The target is a MarR family DNA-binding transcriptional regulator from Actinomycetes, or possibly one domain of it.

Target sequence: MKAPAPTRTAPAQGWCALSLLHGRIEARIERALQTAYDLSVREFSLLDVLSKQHDGEGGHLQMKQVADAVVLSQSATTRLVTRLEERGLLSRYLCPTDRRGIYTNVSDAGLELLETARPVHDAALSEALDEAGREPHLSPLVEAVRALGAG

Starting binder, a 90-residue minibinder: MERLVSERRIDEEYRVLVYEVGGGYLVIIEYEDPWNSLRAPMSAEQLRELLRLLDAILEGRRDVDDGMYEARELALRFYQEYLEALRARR

Folding the sequences together gives this model.
């Protein structure tokens, strides 16, 4: 009789599968965006979040709100914003009605890059999901991801 | 080779740090909420302009809230000039 293999709880097993799927998707997208546009997946996400602001409506996004939306630390968000500012893809400004806040806005060049990069992002995502969907331990998660996008 | 050469505390909420960096300066305007802090490279001439405003605030010749809004606007303008110069090197 062979020794039993190490066991994990069902939630821990699910977490490991989710972490693996997430890591594979991000790596595929990161590679595609870096190759085509010298753009990280986090930079894409930041531009995407900012692109949903409306001039004169919906309010301004402060740096903390941006960091929360892309799930990054203060220092990581600041470095990311600085890199995009250096490329002319966004700018920071002060708001007269909230005189202490620093806000961000995407430039026209940033919007153009985002829309140009989006098909590459989406294709990499789709390819990563197709590949992961062939693996029995990941396919239930892939199905869940696709079902959420359908609704 | 950053070297702190000046620090001004404006009130409970604002602190302005000046570092000597290469052939110029790096100014950090720290705010109570670090998310609203600013960093701006500056020439000596730009720094003198900023410091004149900060000293006016400290001497009570300018309102703190209005003066610091203007100081941060000035720092952002200098930062935008720096970014434009950086991009033009290509």
């Amino acid at each position: 009789m062979k020794a039993p293999a190490p066991t994990r709880t069902a939630p821990a097993q699910g977490w490991c599968a989710l972490s693996l799927l997430h890591g594979r998707i991000e790596a595929r997208i990161e590679r595609a965006l870096q190759t085509a546009y010298d753009l990280s997946v986090r930079e894409f996400s930041l531009l995407d979040v900012l692109s949903k602001q409306h001039d004169g409506e919906g309010g301004h996004l402060q740096m903390k709100q941006v960091a929360d939306a892309v799930v990054l630390s203060q220092s990581a968000t600041t470095r990311l914003v600085t890199r995009l500012e250096e490329r002319g893809l966004l700018s920071r400004y002060l708001c007269p009605t909230d005189r202490r806040g620093i806000y961000t806005n995407v430039s026209d060049a940033g919007l153009e890059l985002l829309e140009t990069a989006r098909p590459v992002h989406d294709a990499a995502l789709s390819e990563a999901l197709d590949e992961a969907g062939r693996e029995p331990h990941l396919s239930p998660l892939v199905e869940a991801v696709r079902a959420l996008g359908a609704g | 080779m950053e070297r702190l050469v000046s620090e001004r505390r404006i009130d409970e909420e604002y602190r302005v740090l000046v570092y000597e960096v290469g052939g110029g300066y790096l100014v950090i305007i720290e705010y109570e909420d670090p998310w609203n802090s600013l960093r701006a490279p500056m020439s000596a001439e730009q720094l003198r302009e900023l410091l004149r405003l900060l000293d006016a605030i400290l001497e009570g010749r300018r309102d703190v809230d209005d003066g610091m809004y203007e100081a941060r606007e000035l720092a952002l303008r200098f930062y935008q000039e720096y970014l434009e110069a950086l991009r033009a090197r290509r």

The site centred on the target's strand and loop from R92 to I102, where hydrophobic L94 and I102 lay near positively charged R99 and R100. Helices added a patch around M63, K64 and Q74 and an acidic edge at E85 and E86. The binder met this surface mainly with its second helix, its strands and the loop carrying W35 and N36. All structures and outcomes here were computed, and none was measured in a lab. Each trial made replacements in the template, meaning the best design up to that point.

Trial 1 made S37V in the binder's fourth strand, where serine only grazed target I102. After the replacement, predicted binding was about as before. Valine lay at the fringe of target R92 and I102, apparently too peripheral to add useful packing.

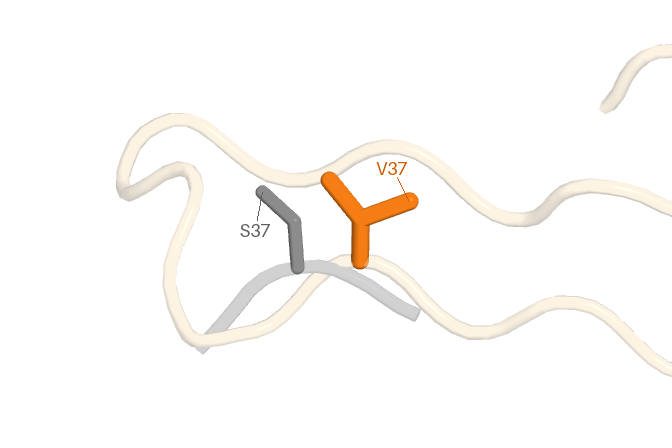
Close-up of S37V, with the old side chain gray and the new one orange; target residues, blue in other close-ups, are too distant to appear. Throughout, dashed lines are the polar contacts of just the one model drawn; some don't hold up in repeat predictions, and the text doesn't count them.

Trial 2 combined E13D, L76K and L86V. Binder E13 had formed a salt bridge with target R100, while L76 and L86 rested against target Y93 and E86, respectively. The variant was predicted to bind far less tightly than the template, and could not be docked reliably. A shorter acid and a charge at a hydrophobic contact were both plausible causes.

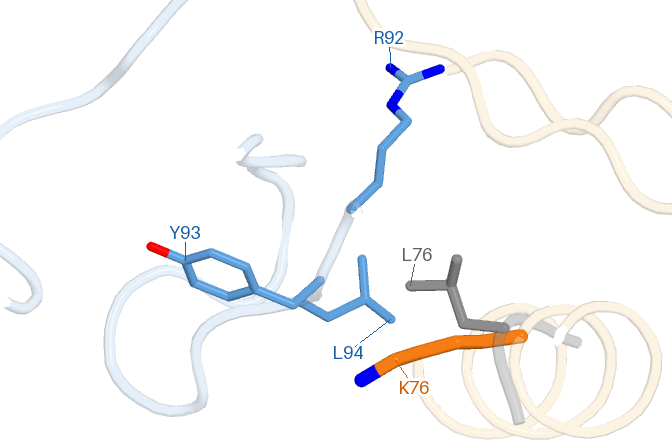
L76K beside target R92, Y93 and L94.

Trial 3 made W35Q, N36D and L38R. Binder W35 had covered target M63, K64, A67, Q74 and T77; N36 had hydrogen-bonded to the backbone of target I102, a residue L38 also touched. Together these made for a much worse predicted binder, with no dependable placement. Exchanging hydrophobic groups for polar or charged ones may have undone the packing around this loop.

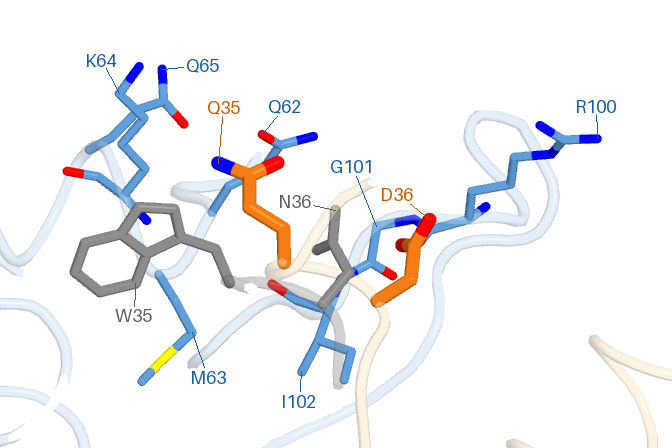
W35Q and N36D, laid onto the earlier design's pose, with target Q62 to Q65 and R100 to I102.

Trial 4 put Y69D and R87S in the binder's second helix. Y69 had lain against target L94, P96 and R99, and R87 had hydrogen-bonded to the backbone of target E85. Afterwards, the binder was expected to hold more loosely. D69 formed a salt bridge with target R99 but left L94 and P96, and S87 made no lasting contact. The new charge pair seemingly could not repay the combined losses.

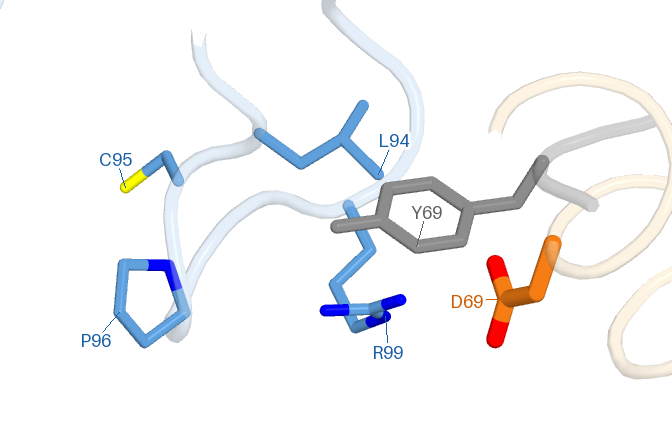
Y69D with target L94, C95, P96 and R99.

Trial 5, Y31G, removed a third-strand tyrosine that had leaned on and hydrogen-bonded to target R100. The variant was predicted to bind about as well as the template. Glycine kept no stable contact, suggesting that the tyrosine was dispensable, perhaps because binder E13 and D65 already engaged that arginine.

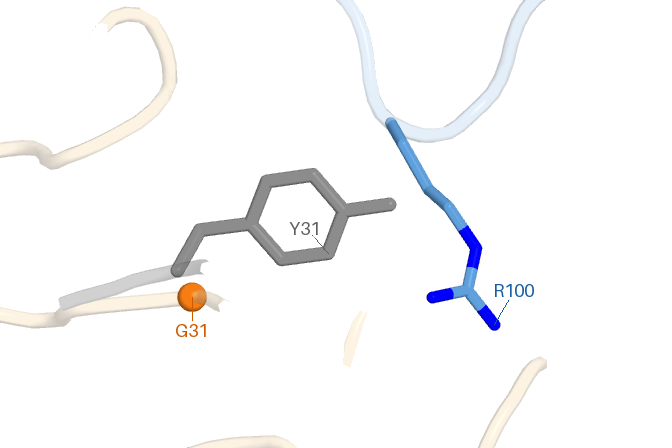
Y31G beside target R100.

Trial 6 paired W35L with R72Y. Binder W35 had spread over the target's M63 patch, while R72 had touched target L94, R100 and I102 and hydrogen-bonded to the backbone of R99 and R100. The pair made for an essentially unchanged binder in the prediction. L35 kept only target M63, and Y72 met target G101 and I102. Binder S37 gained a backbone hydrogen bond to target R92, and binder Y79 settled against the same residue, possibly offsetting the lost contacts.

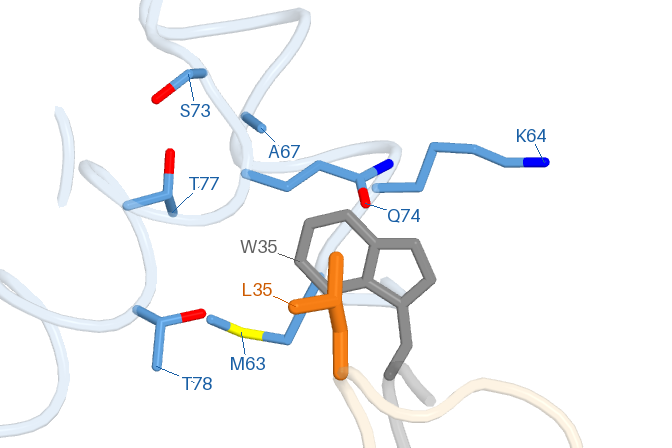
W35L among target M63, K64, A67, Q74 and T77.

Trial 7 made L38E and D65H, where the leucine had contacted target I102 and the aspartate had paired with target R100. After these replacements, modelled binding was looser. E38 still lay against I102, but H65 scarcely reached R100. Either the lost salt bridge or an acid beside a hydrophobic side chain could have been responsible.

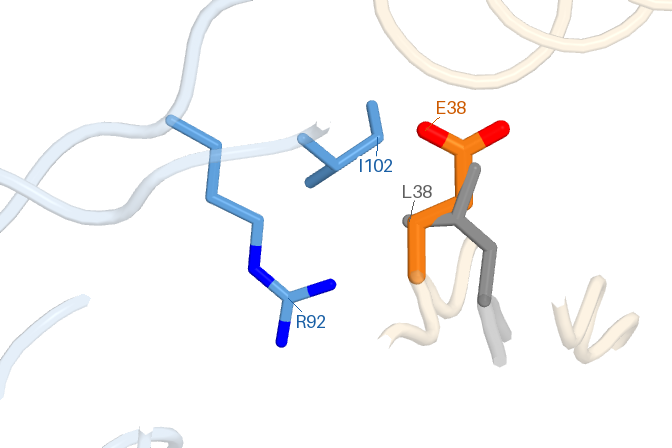
L38E with target R92 and I102.

Trial 8 tested L86H near the end of the binder's second helix, where leucine had rested on target E86. The variant was expected to bind about as tightly as the template. Histidine made no persistent contact, so this packing probably contributed little.

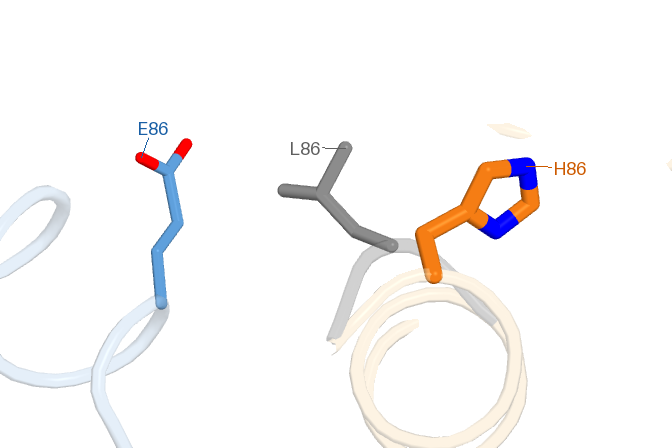
L86H beside target E86.

Trial 9 combined N36Q, L38P and R87K. Binder N36 had touched the target's R100 to I102 stretch, L38 had met I102, and R87 had bonded to the backbone of target E85. The result was a far worse predicted binder, without a trustworthy bound arrangement. Proline was a natural suspect because it lacks the backbone NH used in strand pairing, but its effect was not isolated.

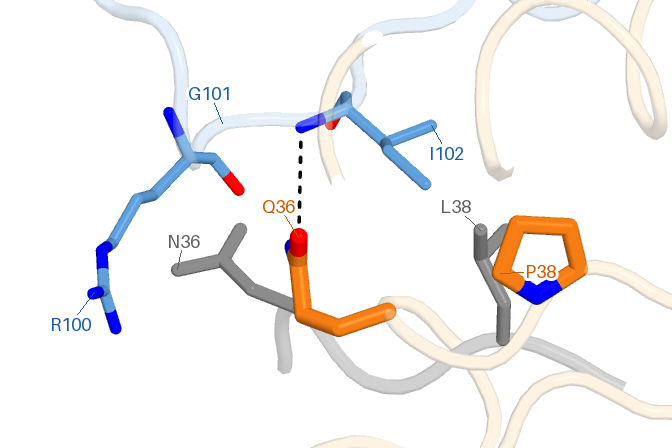
N36Q and L38P with target R100, G101 and I102.

Trial 10 made Y14E in the binder's second strand, where tyrosine only brushed target R100. With it, the binder was predicted to bind much as before. Glutamate remained marginal too. Binder D11 gained a salt bridge with R100, while binder Y31, N36 and R72 lost hydrogen bonds to the target, changes that may have cancelled out.

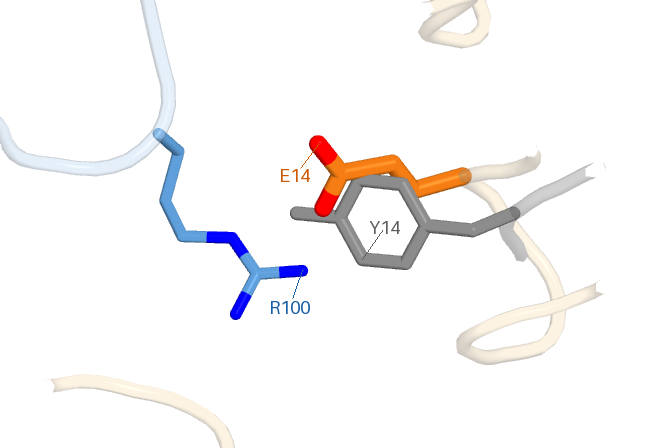
Y14E near target R100.

Trial 11 made W35D, R72E and R87Q, at binder positions that had contacted the target's M63 patch, arginine-bearing loop and acidic edge, respectively. The variant was computed to bind much less tightly than the template, and its position on the target was uncertain. Stripping away the tryptophan's surface while placing an acid near target L94 and I102 may have cost too much packing.

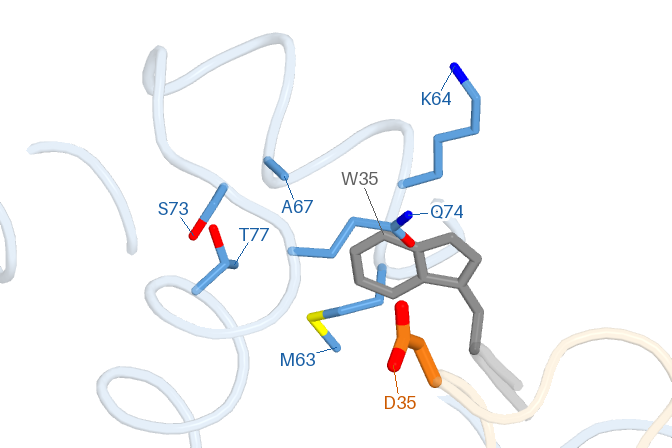
W35D among target M63, K64, A67, S73, Q74 and T77.

Trial 12 tested R72M alone. The arginine had lain across target L94 and I102 while hydrogen-bonding to the backbone of R99 and R100. The replacement made for a better predicted binder, which became the template. Methionine kept the hydrophobic contacts without those hydrogen bonds, and binder S37 and Y79 engaged target R92. Since the R92 contacts had also appeared in trial 6 without a net gain, the likelier explanation was that a flexible, uncharged side chain suited L94 and I102.

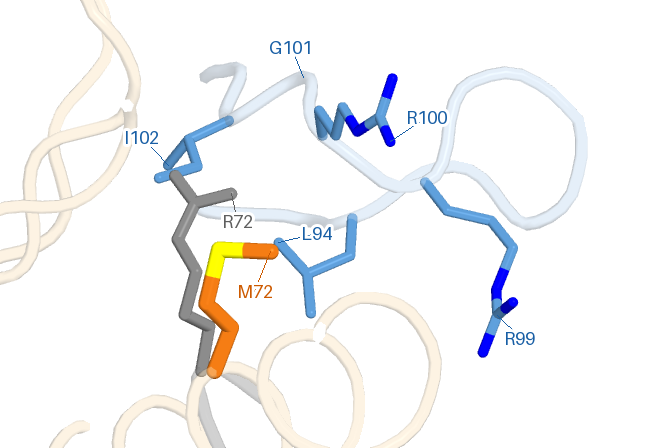
R72M with target L94 and R99 to I102.

Trial 13 added Y31V, E73D and R87H to the R72M template. Binder Y31 had touched target R100, E73 had touched target L94, and R87 had bonded to the backbone of target E85. After the replacements, predicted binding was tighter, and all were carried forward. V31 still met R100, D73 drew back from L94, and H87 bonded to the backbone of target E86. Target R100 also gained a hydrogen bond from binder Y14 and a salt bridge with binder E32. The smaller valine may have made room for these, though no replacement could be credited individually.

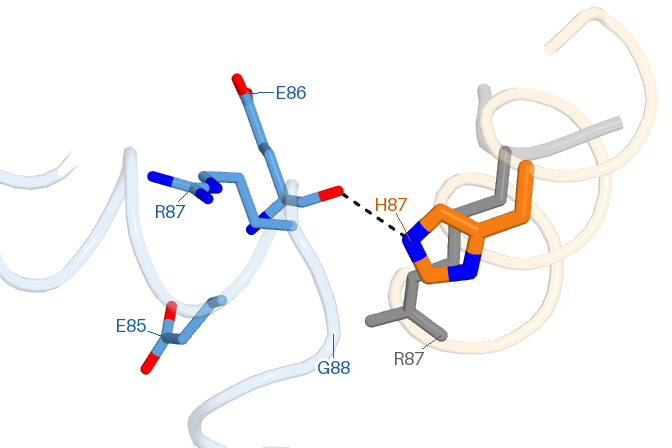
R87H beside target E85 to G88.

Trial 14 made R39K in the binder's fourth strand, where arginine had skimmed target T78 and T82. The variant was predicted to match the template, which was kept. Lysine held no steady contact, consistent with a position at the margin of the interface.

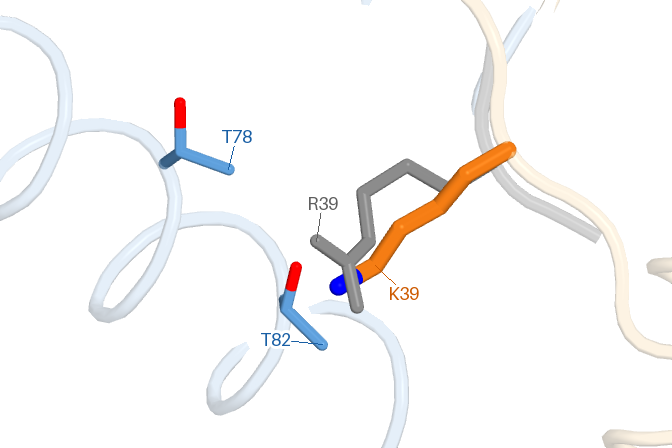
R39K near target T78 and T82.

Trial 15 tested N36Q alone. The asparagine had rested on target I102 and hydrogen-bonded to the backbone of R100 and I102. This made for a worse binder by prediction. Glutamine kept the backbone bonds but lost the packing; binder Y14 and E32 also lost their bonds to target R100, and binder W35 left target M63. The extra methylene probably displaced a closely fitted loop.

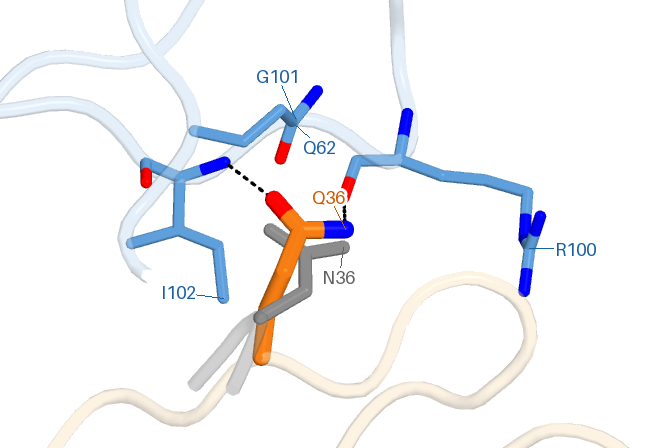
N36Q with target Q62, R100, G101 and I102.

Trial 16 put L76Q, L83H and L86R along the binder's second helix. In this template L76 had lain against target R92, and the other leucines against target E86. Afterwards, the binder was expected to hold far more loosely. Q76 and H83 hydrogen-bonded to the target backbone at R92 and E85, while R86 hardly reached E86. Binder Y79 lost its bond to target E85, and W35 lost some packing. The new polar contacts apparently could not substitute for a hydrophobic helix face.

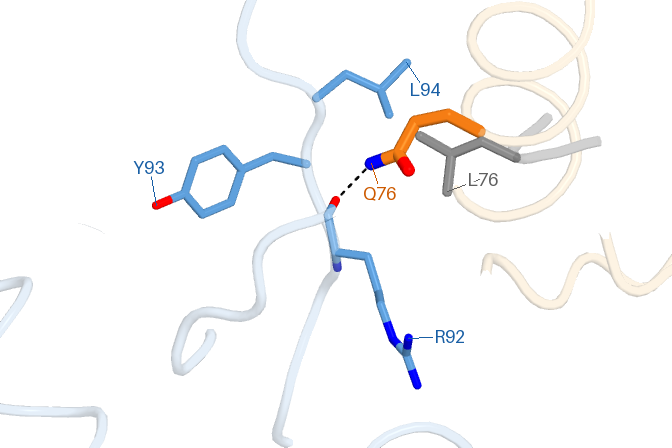
L76Q beside target R92, Y93 and L94.

Trial 17 paired W35M with D65E. Binder W35 had covered target M63, K64, A67 and Q74, and D65 had formed a salt bridge with target R100. The variant was predicted to bind more tightly than the template and replaced it. M35 retained the patch except for A67, E65 kept the salt bridge, and binder D33 gained one with target K64. At target R92, binder Y79 regained its packing while S37 lost its backbone bond. A more adaptable loop residue, a longer acid, or both may have improved the fit.

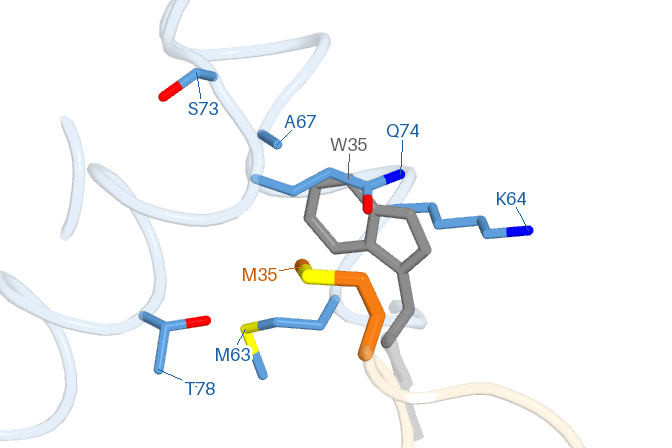
W35M among target M63, K64, A67, S73, Q74 and T78.

Trial 18 made E13K, D66Y and L86D. Binder E13 and D66 had paired with target R100 and R99, respectively, and L86 had touched target E86. The combination made for a much worse predicted binder. K13 brought a positive charge close to R100, which also lost its bonds to binder Y14 and E65. Y66 offered R99 only packing, and D86 made no lasting contact. Disrupted charge pairing around the target's arginines was the most plausible cause, although the replacements were not separated.

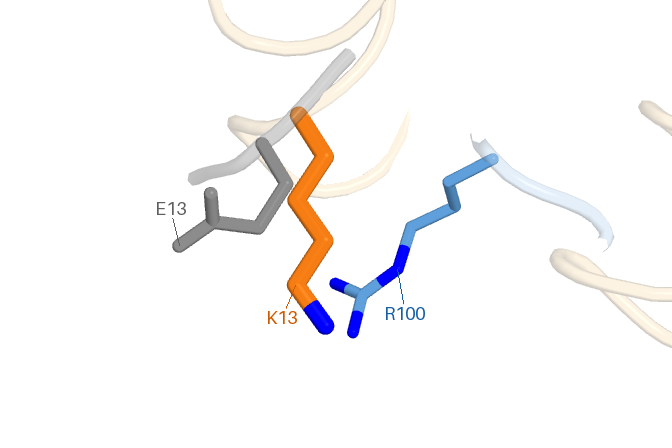
E13K beside target R100.

The best design overall came from trial 17. It carried Y31V, W35M, D65E, R72M, E73D and R87H, had a confidently modelled interface, and was predicted to bind far better than the starting design.

Final binder: MERLVSERRIDEEYRVLVYEVGGGYLVIIEVEDPMNSLRAPMSAEQLRELLRLLDAILEGRRDVEDGMYEAMDLALRFYQEYLEALHARR

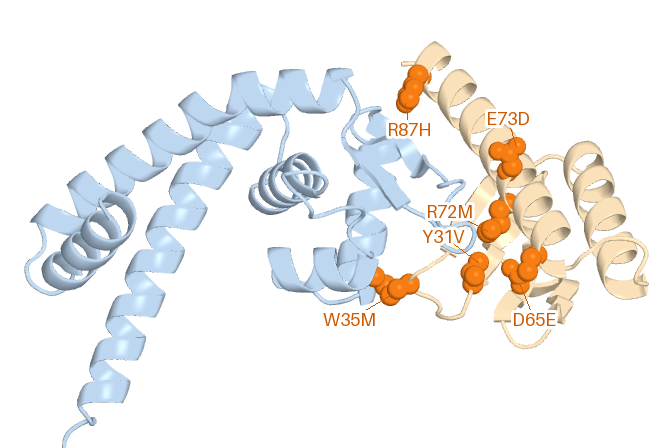
The final complex, with the target pale blue, the binder pale orange and side chains that differ from the start as orange spheres.

The predictions favored a binder that met the target's basic residues with acids: E13, E32 and E65 around target R100, D66 at target R99, and D33 at target K64. Target L94 and I102 were best served by uncharged packing from binder L38, Y69 and M72, with methionine at 72 the only improvement shown in isolation. In the binder's loop, asparagine was preferred to glutamine at 36, and the better designs kept a hydrophobic residue at 35. Along the second helix, they kept L76 against target R92 to L94, Y79 hydrogen-bonded to target E85, L83 against target E86, and a hydrogen-bond donor at 87.

Binder positions 14, 31, 37, 39 and 86 each tolerated a single replacement with little predicted effect. The changes to avoid, inferred from combined replacements, were removing or reversing the acids facing target R99 and R100, putting charge or proline at binder position 38, and making position 35 or the helix's hydrophobic face polar.